A binder for this site on inosine triphosphate pyrophosphatase from Cryptococcus neoformans var. neoformans serotype D faced a mixed chemical problem. Hydrophobic side chains on helices and loops lay among acidic and basic ones, and covering the former risked stripping water from the latter without supplying a polar partner.

Target sequence: MTSFVFVTGNANKLREVKAILAAGDSGIEVTSQSVDVPELQGTTQEIAIAKCKVAAEKLGTACVTEDTALCFEALNGLPGPYIKDFLANIGHEGLNTLLNGFPTTRATALCTFAYSPGPGEEPILFEGRTEGNIVPARGSKVFGWDPIFQPLEGGGRTYAEMDGEEKNKISHRYRALEKLRAYLSEQAK

Starting nanobody sequence: QLQLVESGGGLVQAGGSMRLSCAASRNIEKAIMGWHRQAPGKQRELVAKIYILGTNYADSVKGRFTISRDNTKNTVYLQMNSLKVEDTAVYYCAADDLPEEEEYWGQGTQVTVSS

Residues are numbered sequentially along each chain, not by an antibody scheme, and belong to the binder unless assigned to the target. All structures and effects on binding came from computation rather than measurement.

At the start, CDR2 lay along target residues A88 to E93, while CDR3 reached target N10, K13, K84 and F143. Framework residues H36 and W105 rested against target V142. Each new design was compared with the best so far, called the working design.

## Design 1: positions 30 and 103

With K to R at position 30 and E to G at position 103, predicted affinity rose. In CDR1, K30 had only grazed target A88, whereas R30 formed a salt bridge with target D85. In CDR3, glycine gave up a hydrogen bond to the backbone of target V142 and most of the contact with target F143, which W105 now met. Either the new charge pair or the freed space may have helped. Both edits were carried forward.

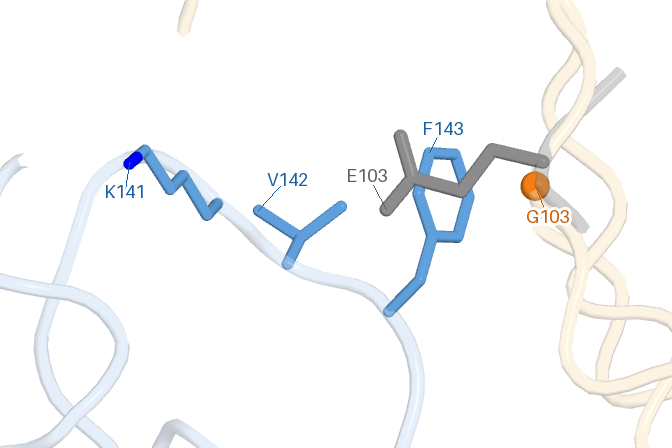
E to G at position 103 beside target K141, V142 and F143, with the old side chain gray, the new residue orange and the target blue. These views use one predicted model apiece and draw its polar contacts as dashes; the text follows the consensus of the predictions, so the two can differ.

## Design 2: positions 53 and 96

Changing L to S at position 53 and D to F at position 96 sent computed binding sharply down. In CDR2, S53 kept the backbone hydrogen bond to target N89. In CDR3, F96 lost aspartate's hydrogen bond to the backbone of target G144, and H36 left target V142. A bulky ring plausibly suited this polar spot poorly, although the edits were not separated. Neither was kept.

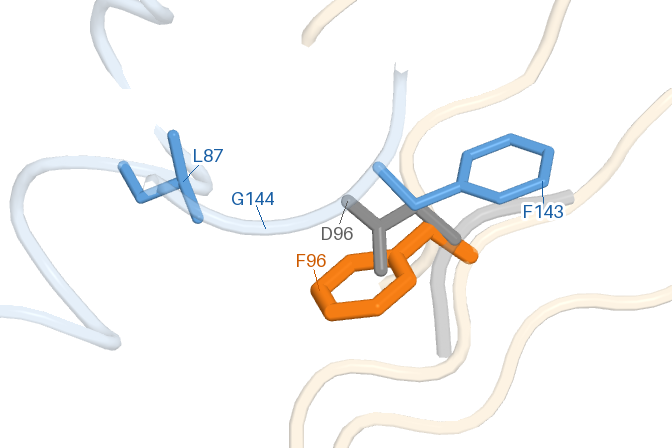
D to F at position 96, with target L87, F143 and G144.

## Design 3: position 56

The edit N to S at position 56 was predicted to be tolerated, without gain. This CDR2 asparagine had rested against target E93. Serine hydrogen-bonded to it instead, but K49 lost its salt bridge to the same carboxylate, perhaps an even trade. N56 stayed.

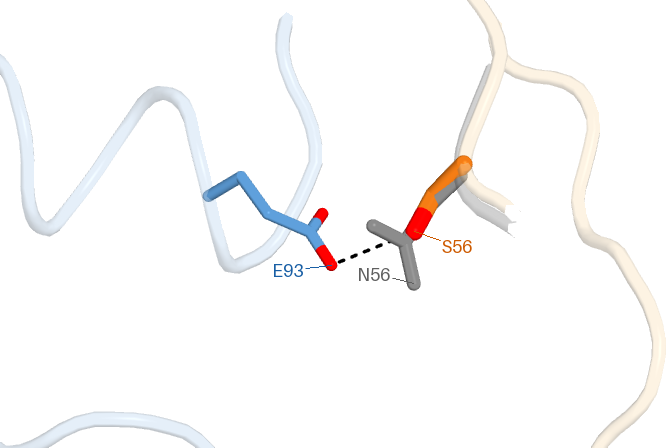
N to S at position 56, beside target E93.

## Design 4: position 100

Predicted affinity held about level after E to T at position 100. Both CDR3 residues bonded to target N10 through their backbone, which probably made the side chain secondary. Elsewhere, R30 gained a salt bridge to target E39 and E101 lost one to target R173. The edit was set aside.

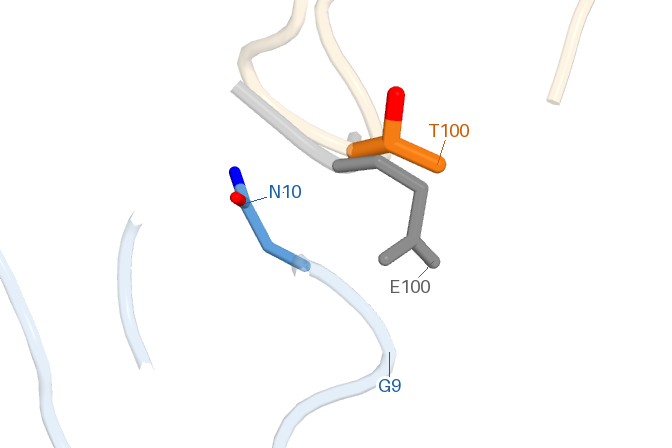
E to T at position 100, near target G9 and N10.

## Design 5: positions 32 and 102

Together, I to L at position 32 and E to T at position 102 were expected to reduce affinity. In CDR1, leucine covered target L87 and A88 as isoleucine had. In CDR3, the shorter threonine lost glutamate's hydrogen bonds to target N10 and N12, and A94 parted from target F143. Lost bonds or altered side-chain branching could have been responsible, and both edits were dropped.

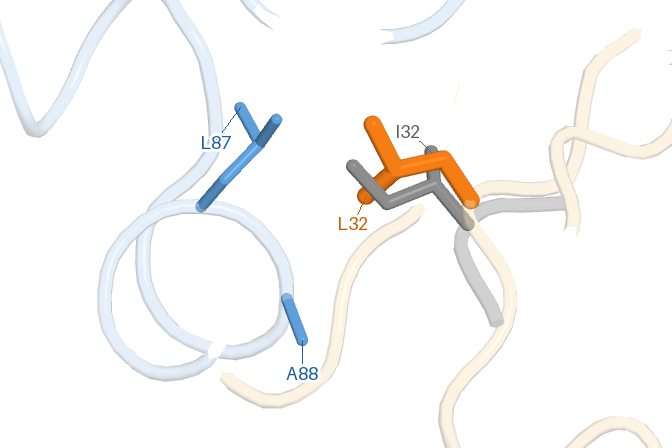
I to L at position 32, with target L87 and A88.

## Design 6: position 101

Replacing E with Q at position 101 left computed binding about the same. This CDR3 glutamate had formed salt bridges with target K13, K84 and R173, but also sat near the like charge of target E66. Glutamine still lay against both lysines and hydrogen-bonded to target K13. Relief from repulsion may have offset the lost attraction. E101 remained.

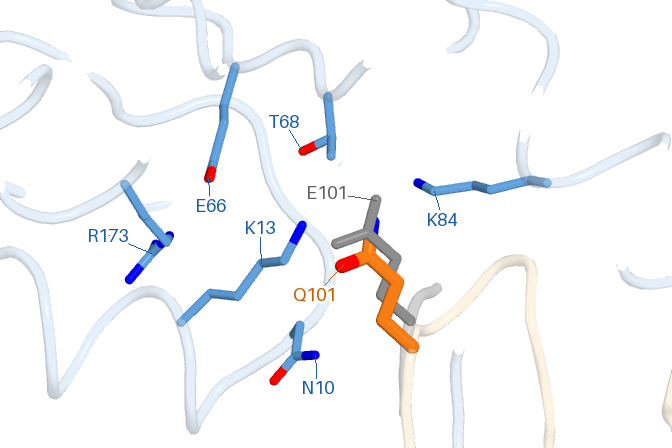
E to Q at position 101, among target K13, E66, K84 and R173.

## Design 7: position 98

The edit L to F at position 98 was predicted to be severely damaging. From CDR3, leucine had covered the hydrophobic target pair L87 and A88. Phenylalanine lay against charged target K84 and D85 instead, and R30 exchanged its salt bridge to target D85 for one to target E39. The rigid ring apparently could not fit where leucine had, and L98 was retained.

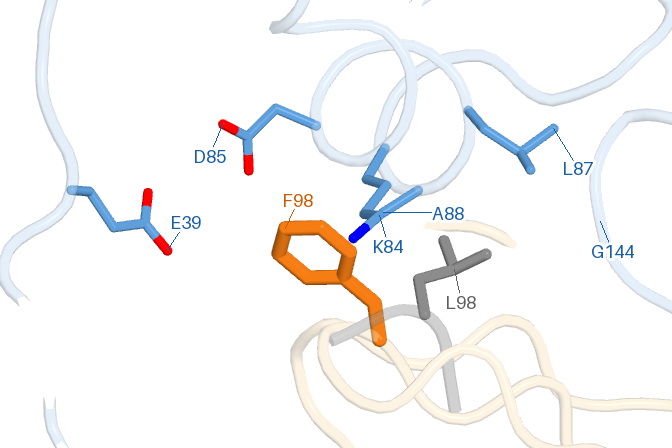
L to F at position 98, with target K84, D85, L87 and A88.

## Design 8: position 31

Computed binding went up with A to M at position 31. Neither residue made steady contact with the target, so any effect was presumably indirect. Neighbouring R30 gained a salt bridge to target E39, suggesting a shift in CDR1, though that bridge had appeared before without a net benefit. M31 joined the working design.

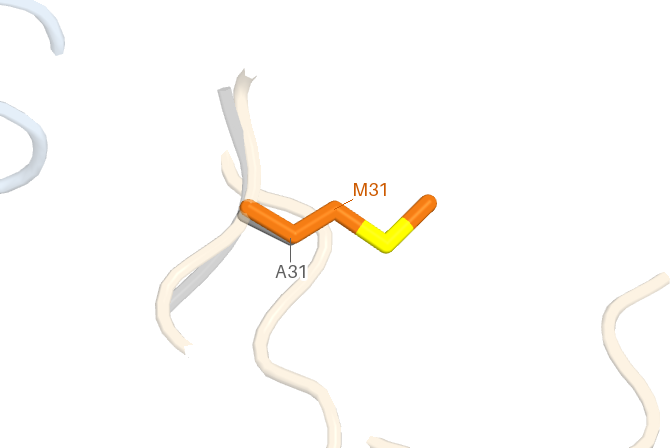
A to M at position 31, with no target residue close enough to draw.

## Design 9: position 103

Predicted affinity fell after G to L at position 103. Glycine had scarcely reached target F143, while leucine contacted target K141, V142 and F143. However, H36 and A94 lost their hold on that loop, and I32 left target A88. The added bulk seemed to displace existing packing, and G103 stayed.

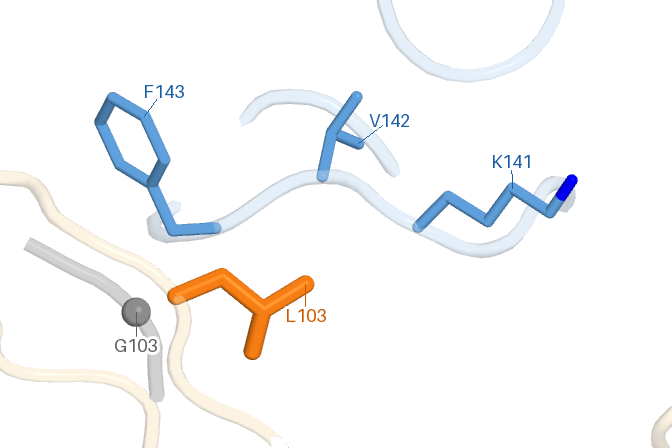
G to L at position 103, beside target K141, V142 and F143.

## Design 10: positions 101 and 104

Combining E to N at position 101 with Y to E at position 104 was expected to reduce affinity greatly. N101 lost the packing and salt bridges with target K13 and K84, along with the backbone bond to target N10. Position 104, also in CDR3, only brushed target F143 in either form. Since neutral glutamine had been tolerated at 101, asparagine may have been too short, but harm from E104 could not be excluded. Both edits were discarded.

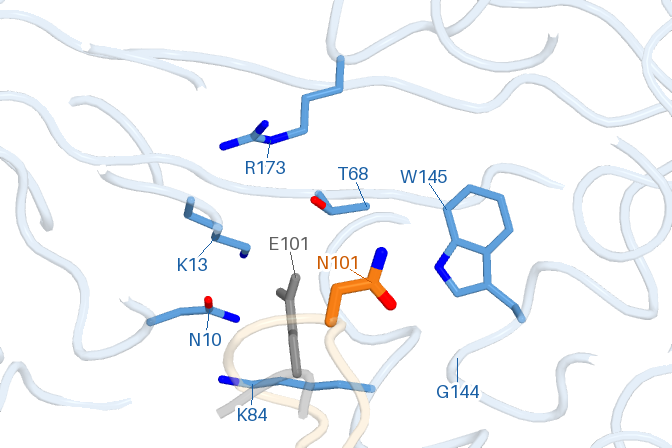
E to N at position 101, among target N10, K13, K84, G144 and W145.

## Design 11: positions 52 and 103

With I to F at position 52 and G to V at position 103, computed binding went down steeply. F52 preserved isoleucine's contacts with target A88 and N89, but its CDR2 neighbours K49 and Y51 lost target H92 and I90, respectively. Valine pressed on target F143, and L98 left target L87. Extra bulk at either position could have shifted the binder. The working design was unchanged.

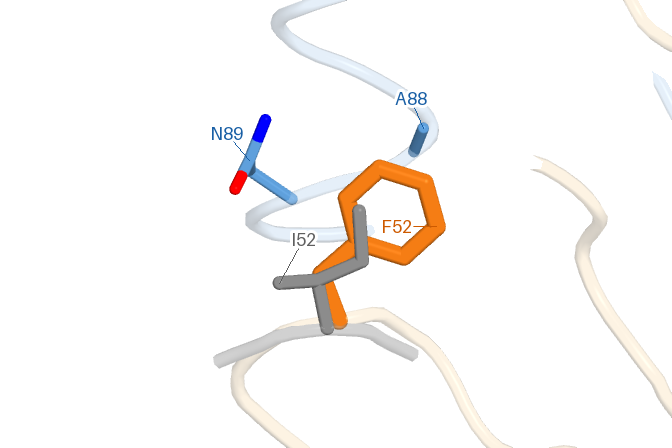
I to F at position 52, with target A88 and N89.

## Design 12: positions 51 and 102

The edits Y to F at position 51 and E to L at position 102 made little difference to predicted affinity. F51 covered target I90 and G91 as tyrosine had, and L102 touched target N10 without glutamate's hydrogen bond. Neither that bond nor the tyrosine hydroxyl appeared essential. The pair was not adopted.

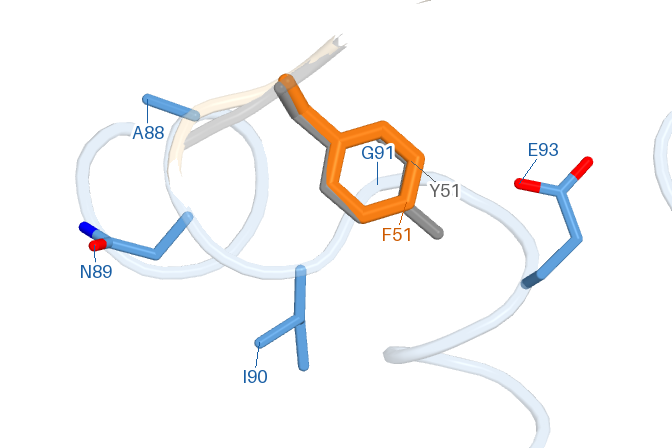
Y to F at position 51, near target I90, G91 and E93.

## Design 13: position 96

Changing D to N at position 96 was predicted to be damaging. Asparagine kept the contact with target F143 and the hydrogen bond to target G144, and even added packing on target V142. Yet H36 lost target V142, I32 lost target A88, and R30 lost its bridge to target E39. Aspartate may have helped position the loop, although the local contacts did not explain the fall. D96 stayed.

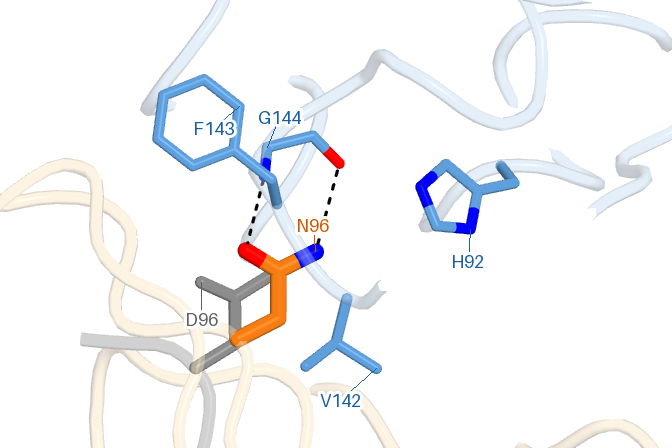
D to N at position 96, with target H92, V142, F143 and G144.

## Design 14: positions 51 and 104

Predicted affinity rose slightly with Y to M at both position 51 and position 104. M51 kept the contacts with target I90 and G91 and added target N89, perhaps because a flexible chain could follow the helix end. M104, like tyrosine, hardly met target F143, and E102 lost its hydrogen bond to target N10. Both edits entered the working design.

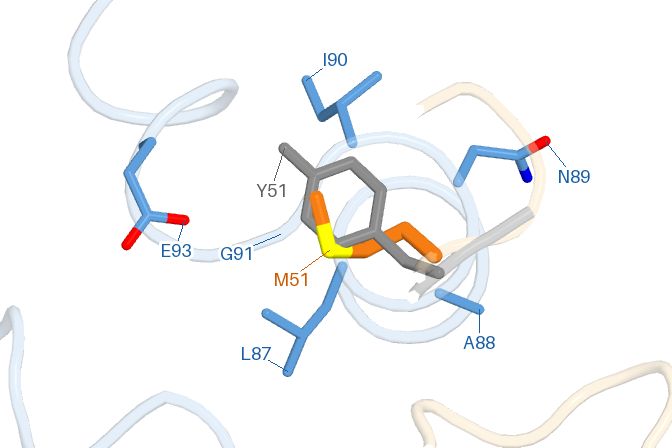
Y to M at position 51, beside target N89, I90 and G91.

## Design 15: positions 56 and 104

Computed binding was essentially unchanged by N to S at position 56 and M to Y at position 104. Serine again replaced packing against target E93 with a hydrogen bond, and position 104 stayed at the fringe of target F143. M51 lost target N89, while E102 gained contacts with target N10 and N12. Methionine thus seemed dispensable at 104, but neither edit was kept.

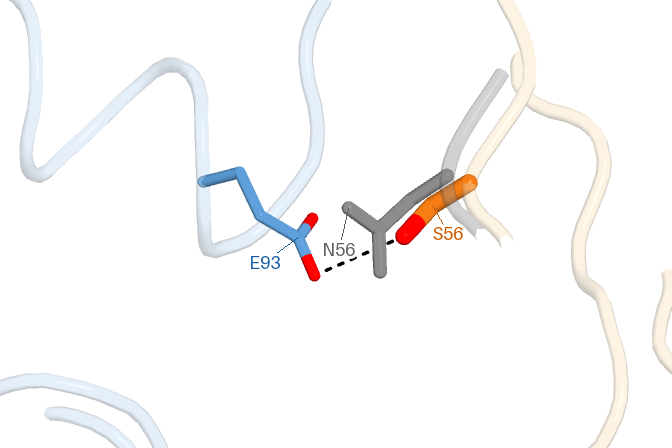
N to S at position 56, next to target E93.

## What the target wants from a binder

Design 14 was the best overall, carrying R30, M31, M51, G103 and M104. Its predicted binding was far better than that of the starting nanobody, and its interface was modelled with confidence.

Final sequence: QLQLVESGGGLVQAGGSMRLSCAASRNIERMIMGWHRQAPGKQRELVAKIMILGTNYADSVKGRFTISRDNTKNTVYLQMNSLKVEDTAVYYCAADDLPEEEGMWGQGTQVTVSS

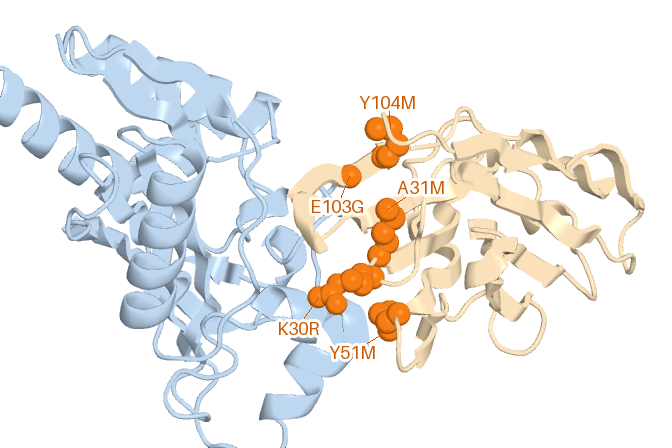
The final complex, with the target pale blue, the binder pale orange and side chains that differ from the start as orange spheres.

The predictions favored aliphatic side chains, I32 and L98, over target L87 and A88. Alongside them, positions 52 and 53 made backbone hydrogen bonds to target A88 and N89, and methionine or an aromatic ring at 51 covered target I90 and G91. Polar partners bordered this patch: R30 for target D85, K49 for target H92 and E93, and glutamate or glutamine at 101 for target K13 and K84. The target loop from V142 to G144 was best served by H36, A94, W105 and aspartate at 96, with glycine at 103 apparently leaving them room. Methionine at 31 was favored despite having no steady contact, while positions 56 and 100 accepted small polar substitutes.

The predictions argued against phenylalanine at 98, leucine at 103 and asparagine at 96. Less certainly, because they came in paired edits, phenylalanine at 52 or 96, valine at 103 and asparagine at 101 were also disfavored. Added contacts were a poor guide when established packing was lost elsewhere.